Researcher: The target is LYR motif-containing protein 2 from Zygoptera: MAGKITPTLSLKQFMMRKQVLGLYRSILRTIREVPGEKNKKELKDWVRADFRSNMHVIDENAVKVLLQHGKTFQEELRRSLSMSR

The starting binder is a nanobody: QVQLQQSGGGLVQAGGSLRLSCAASGRTSSIKYIGWFRQAPGKEREFVGGILWIINMTTYADSVRGRFTISRDDAKATVYLQMNSLKPEDTAVYYCATGKKLFGFRSPDGLDIWGQGTQVTVSS

Predicted starting complex, target first:
């Protein structure tokens, strides 16, 4: 029905929302390893802004793409951090 | 706004080296990431490597890791792609690009501003 969006997310949407929030928290934990408090803060702020701008996305395929991009970023960040230590 | 101007490129023999440049102009302080992509004839653009400014994080596609190196000159707002041990398979038009989305940095769809492209041809 075009005039009203259901206020309650489906079970699948709830589960995907939990995956997004979990990934967000996991990325913030990984950023704790970044040297330099200024750099750490700027990267955290950027991650928070990027997640905030995407919080309204509920289309399943769009959410899957966002999850994959976030996981890829985390993998590359971890690689970068392990090489610098 | 930000504009990206590319230079370098050309024809080189296999095993040779080239350095590409990507010079940013405009609101360069807003740049947080520069990525390099390439497109061979009949193929889609593919990620080559990139640099995240805040933490000086460089990342590379597996096919070029160890052969290509990304560096930057903050004073000139310029990023370089040093390509060593070139192979005929590296022949493509190379593009630098930037955008605002952090998580889309390896995907062409996530980038908003593109350089004009530079042909690199590696002869066997």
């Amino acid at each position: 029905m075009a005039g009203k969006i259901t206020p309650t997310l489906s079970l699948k949407q709830f589960m995907m929302r939990k995956q997004v929030l979990g990934l967000y928290r996991s990325i913030l934990r990984t950023i704790r390893e970044v040297p330099g408090e200024k750099n750490k803060k700027e990267l955290k702020d950027w991650v928070r802004a990027d997640f905030r701008s995407n919080m309204h996305v509920i289309d399943e395929n769009a959410v899957k793409v966002l999850l994959q991009h976030g996981k890829t970023f985390q993998e590359e960040l971890r690689r970068s951090l392990s090489m610098s230590r | 706004q930000v504009q990206l101007q590319q230079s370098g490129g050309g024809l080189v023999q296999a095993g040779g080296s080239l350095r590409l440049s990507c010079a940013a102009s405009g609101r360069t302080s807003s740049i947080k990431y520069i990525g390099w992509f390439r497109q061979a004839p009949g193929k889609e653009r593919e990620f080559v490597g990139g640099i995240l400014w805040i933490i000086n994080m460089t990342t590379y596609a597996d096919s070029v890791r160890g052969r290509f190196t990304i560096s930057r000159d903050d004073a000139k707002a310029t990023v370089y792609l040093q390509m060593n041990s070139l192979k005929p398979e590296d022949t493509a038009v190379y593009y630098c690009a930037t955008g605002k989305k952090l998580f889309g940095f390896r995907s062409p769809d996530g980038l908003d501003i593109w350089g004009q492209g530079t042909q690199v041809t590696v002869s066997s």

How does it sit, numbering each chain sequentially?

Modeller: Every structure and outcome here is computed, not measured. The nanobody lies against a largely helical surface. Its K32, Y33, L52 and I54 gather around target W46, while CDR3 reaches target D50, F51 and F73. Binder T59 hydrogen-bonds to target E76, and binder R106 forms a salt bridge with it.

Researcher: Binder I54 touches target N39, E42, L43 and W46, M57 touches E76, L77 and S80, and T59 bonds to E76. What happens to binding with I54→A/M57→L/T59→N?

Modeller: It likely drops sharply, and no reliable pose emerges. Alanine offers less nonpolar surface and asparagine may miss the hydrogen bond, but the three effects cannot be separated.

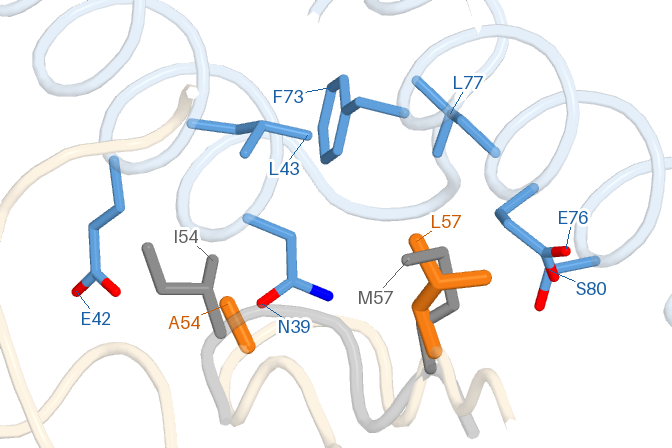
M57→L and I54→A near target N39, E42, L43, E76 and L77, with old side chains gray, new ones orange and target residues blue. In every panel, a dashed line is a polar contact in that particular model; a bond that most other predictions lack is treated as absent in the text.

Researcher: Binder Y33 rests against target W46. Does Y33→D weaken or strengthen the grip?

Modeller: It is predicted to weaken it, leaving the pose uncertain. A negative charge may be unwelcome beside a tryptophan flanked by the target's acidic E42 and D50.

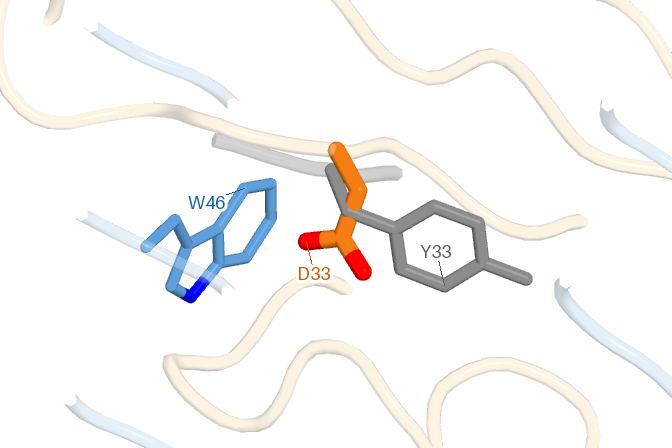
Y33→D beside target W46.

Researcher: Binder L52 also contacts target W46, and G104 grazes H69. Would L52→Y/G104→E lose grip?

Modeller: No, the modelled grip stays about the same. Y52 adds target F73 and E104 still only grazes H69, but binder F103 slips off V47 and D50. Gains and losses may cancel.

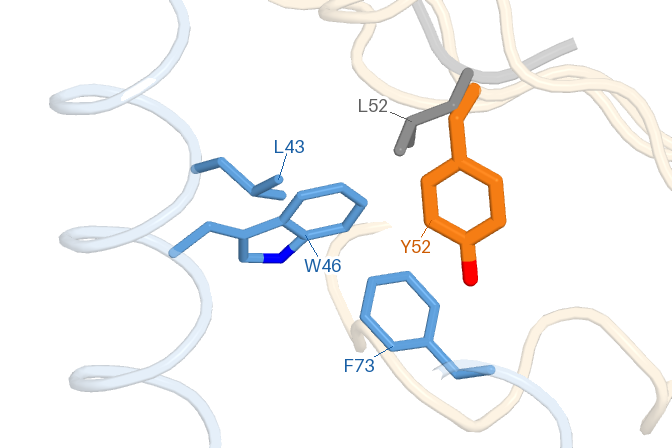
L52→Y with target L43, W46 and F73.

Researcher: Binder F105 lies against target F73 and E76, next to the lightly touching G104. What does G104→F/F105→G do to binding?

Modeller: It likely stays put. F104 covers target F73, E76, L77 and S80, while G105 hardly makes contact. One ring seems to stand in for the other. The starting sequence remains the working design.

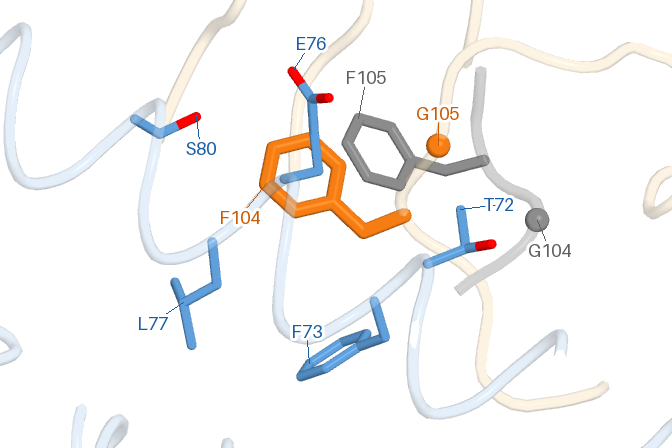
G104→F/F105→G near target F73, E76, L77 and S80, with the old binder overlaid on the new pose.

Researcher: Binder L102 touches target W46, V47 and F73. F103 touches I27, V47, D50, F51, H69, G70 and F73, with a backbone hydrogen bond to D50. Is the grip weaker or stronger with L102→V/F103→L?

Modeller: Stronger, by prediction, and this becomes the working design. V102 keeps W46 and F73, L103 keeps D50, F51 and F73, and both now make backbone hydrogen bonds to D50. The smaller pair may let the loop settle better.

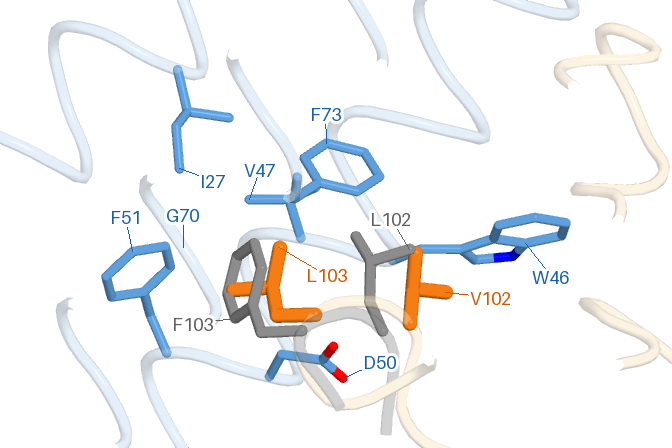
F103→L/L102→V among target I27, W46, V47, D50, F51 and F73.

Researcher: Binder L52 now touches target W46 and F73, and L103 touches D50, F51 and F73. Would L52→V/L103→F loosen the hold?

Modeller: Yes, it is expected to loosen. V52 reaches only W46, while F103 shifts toward I27 and G70, with backbone hydrogen bonds to D50 and H69. Both positions lose F73, which may explain the decline.

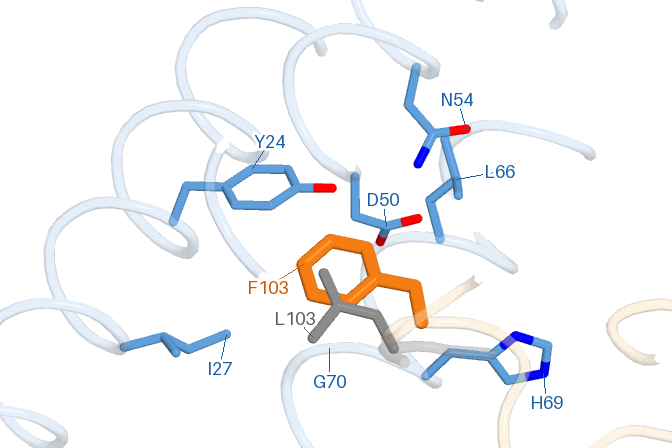
L103→F near target I27, D50, H69 and G70.

Researcher: Binder I55 only brushes target V34, N39, L43 and L77. What happens to binding with I55→P?

Modeller: It likely goes up, so the proline joins the working design. It nestles against V34 and L77. Its compact nonpolar ring probably suits those side chains and may stiffen CDR2.

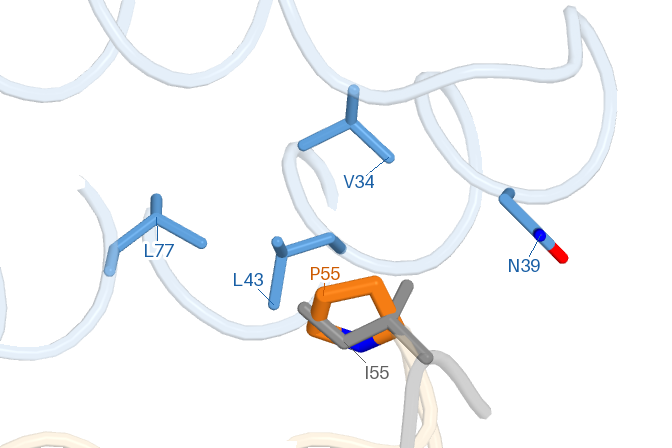
I55→P with target V34, N39, L43 and L77.

Researcher: Binder Y33 now has no steady contact, L52 touches target W46 and F73, and K101 touches D50 and hydrogen-bonds to N54. Does Y33→H/L52→I/K101→Y weaken or strengthen the grip?

Modeller: It is predicted to strengthen it, and all three carry forward. H33 makes no steady contact, I52 keeps only F73, and Y101 lies on D50 and S53. Its broad ring may cover that helix well, though no single change can take the credit.

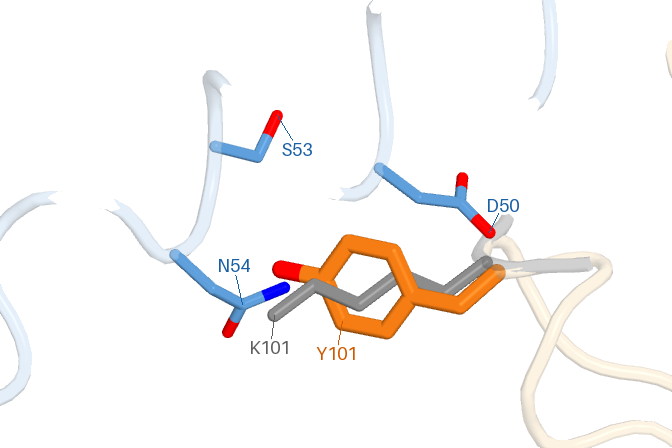
K101→Y beside target D50, S53 and N54.

Researcher: Binder I52 contacts target F73, and L103 sits against D50, F51 and F73. Would I52→L/L103→Y lose grip?

Modeller: Yes, the predicted loss is large, with no trustworthy pose. Earlier designs accommodate L52, so I suspect the tyrosine, whose bulk and hydroxyl may fit poorly in this mostly nonpolar site.

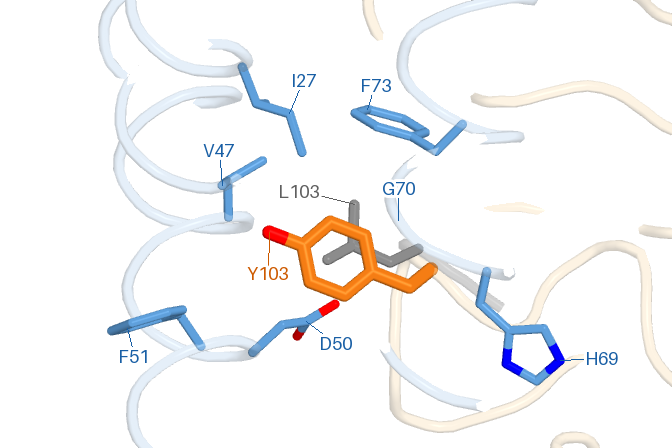
L103→Y among target I27, V47, D50, F51 and F73.

Researcher: Binder G104 skims target H69, and L111 has no steady contact. How does binding respond to G104→A/L111→M?

Modeller: It likely rises, and both enter the working design. A104 presses on H69, and binder I54 picks up target L43. The added methyl may fill a small gap, although M111 could help indirectly without touching the target.

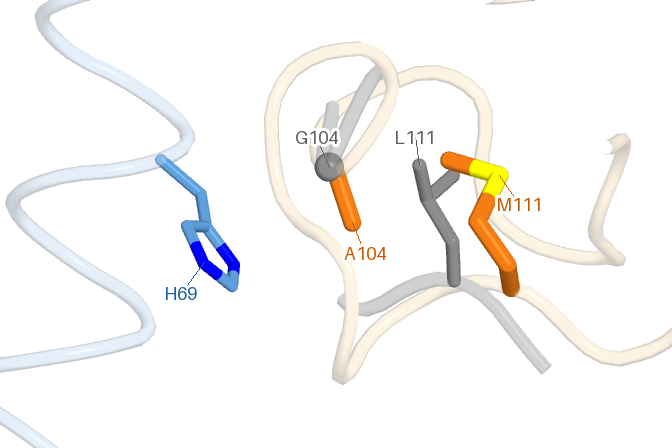
G104→A/L111→M, with target H69.

Researcher: Binder T58 makes no lasting contact. Is the grip weaker or stronger with T58→K?

Modeller: Neither, the computed grip is essentially unchanged. The lysine finds no partner either, which probably explains why. T58 stays.

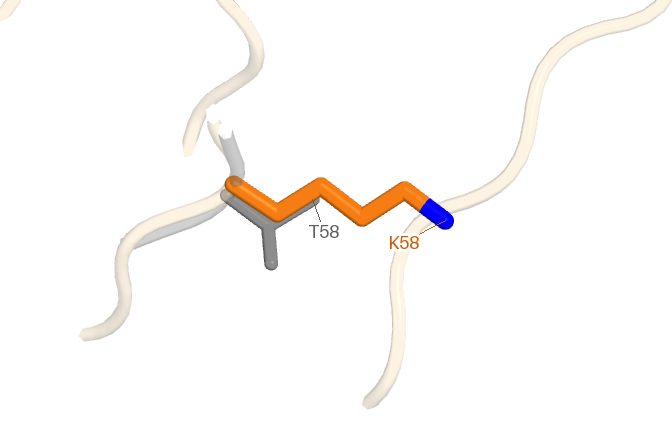
T58→K, with no target residue close enough to draw.

Researcher: Binder I52 touches target F73, and I54 touches N39, E42, L43 and W46. Would I52→L/I54→V loosen the hold?

Modeller: No, it is expected to stay about level. L52 keeps F73, and V54 gives up only L43. These similar nonpolar side chains seem to do much the same job. The working design keeps both isoleucines.

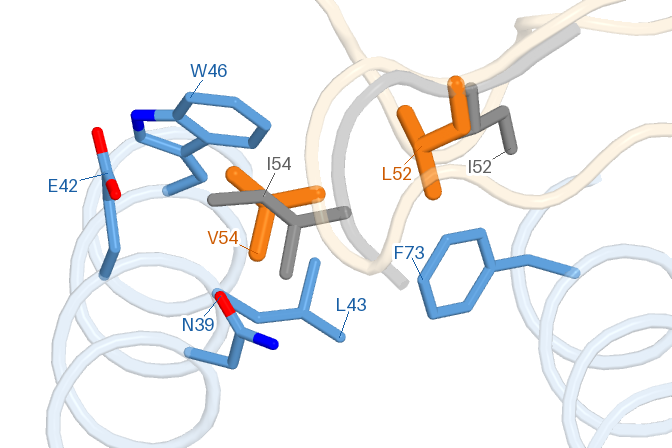
I54→V/I52→L with target N39, E42, L43, W46 and F73.

Researcher: Binder I31 has no steady target contact. What happens to binding with I31→T?

Modeller: It likely stays put, and I31 remains. Threonine makes no steady contact either. Binder I54 loses target L43, apparently at little cost.

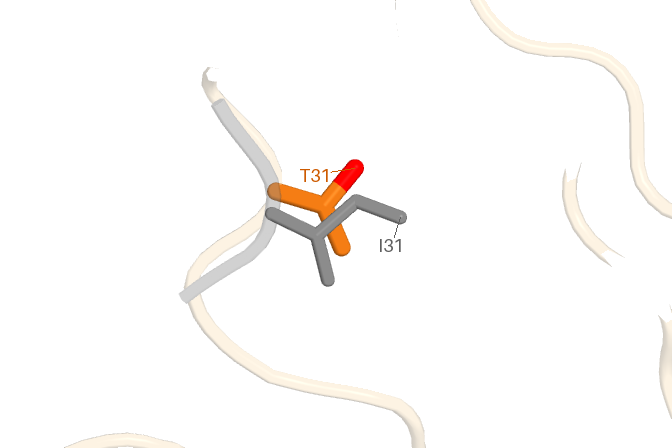
I31→T, with no target residue near enough to show.

Researcher: Binder P55 rests on target L77, and L103 on V47, D50, F51 and F73. Does P55→R/L103→F weaken or strengthen the grip?

Modeller: It weakens it greatly in the prediction. R55 leaves L77 for target P35 and a hydrogen bond to S84. F103 gains I27, H69 and G70 but loses F51, while binder A104 and S107 come off H69. The larger ring may displace the loop, though the arginine could also be responsible.

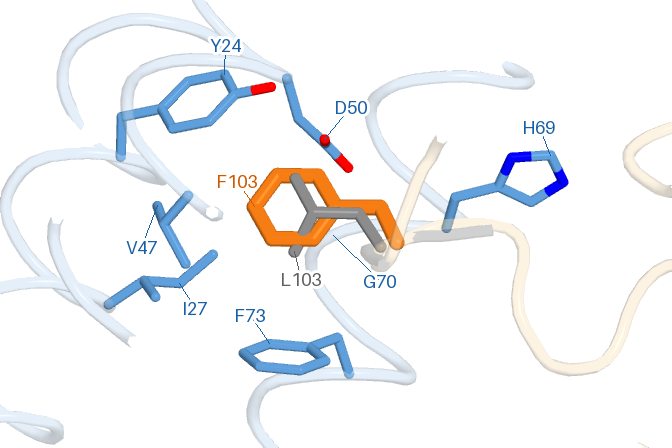
L103→F among target I27, V47, D50, H69, G70 and F73.

Researcher: Binder F105 contacts target F73 and E76, and R106 touches T72 and forms the salt bridge to E76. Would F105→W/R106→Y lose grip?

Modeller: Yes, the modelled grip loosens markedly. W105 scarcely reaches F73 and E76. Y106 contacts H69 and T72 and hydrogen-bonds to T72 and the Q68 backbone, but the salt bridge is gone, as is binder S107's bond to H69. The new bonds apparently cannot repay those losses.

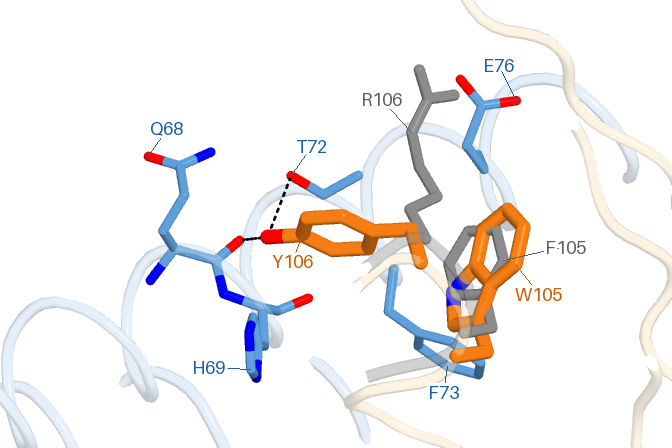
R106→Y/F105→W with target Q68, H69, T72, F73 and E76.

Researcher: Binder A104 leans on target H69, and D109 grazes V65 and H69. What does A104→T/D109→S do to binding?

Modeller: It likely goes down. T104 still touches H69 and S109 has no steady contact, while binder S107 loses H69 and R106 loses T72. Either threonine's branching or the missing aspartate may shift the loop.

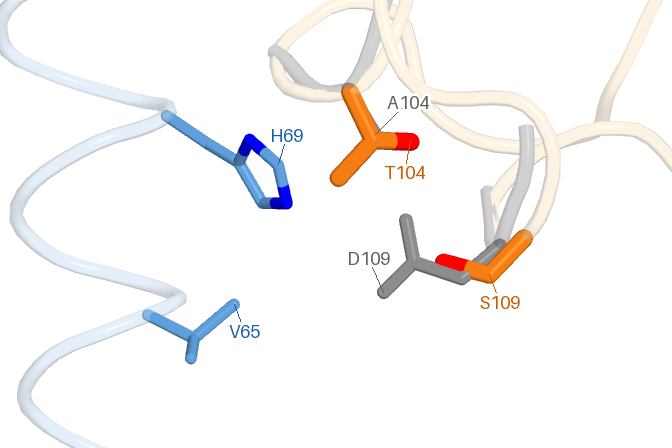
A104→T/D109→S near target V65 and H69.

Researcher: Which design comes out best overall?

Modeller: The one carrying Y33→H/L52→I/I55→P/K101→Y/L102→V/F103→L/G104→A/L111→M. It has a confidently modelled interface and is predicted to bind far better than the start.

Its sequence is: QVQLQQSGGGLVQAGGSLRLSCAASGRTSSIKHIGWFRQAPGKEREFVGGIIWIPNMTTYADSVRGRFTISRDDAKATVYLQMNSLKPEDTAVYYCATGKYVLAFRSPDGMDIWGQGTQVTVSS

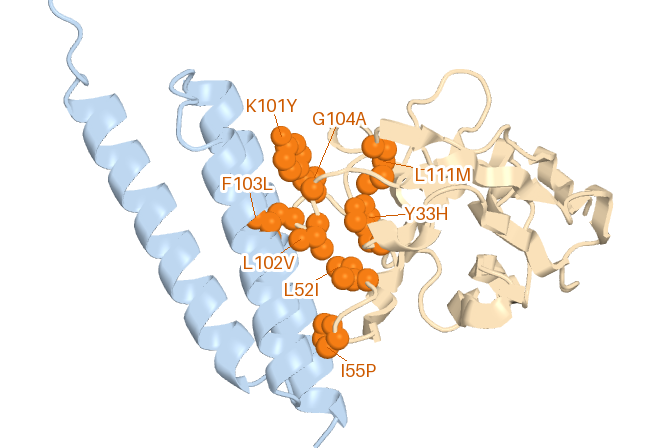
The whole final complex, with the target pale blue, the binder pale orange and side chains that differ from the start as orange spheres.

Researcher: What does this target want from a binder?

Modeller: The predictions favor moderately sized nonpolar side chains around target W46, V47, F51 and F73. In CDR3, that means valine at 102 and leucine at 103, both bonding to target D50 through their backbones, with tyrosine at 101 alongside. They also favor alanine at 104 and serine at 107 against target H69, phenylalanine at 105 against F73, and arginine at 106 paired with E76.

In CDR2, they favor isoleucine or leucine at 52, isoleucine or valine at 54, proline at 55 against target L77, and keeping M57 and T59 by E76. Binder positions 31 and 58 appear tolerant.

The predictions argue against aspartate at 33. They also disfavor putting an aromatic ring back at 103, trimming 54 to alanine, placing arginine at 55, or giving up the E76 salt bridge or S107's hold on H69, although each of those comes from designs with several changes.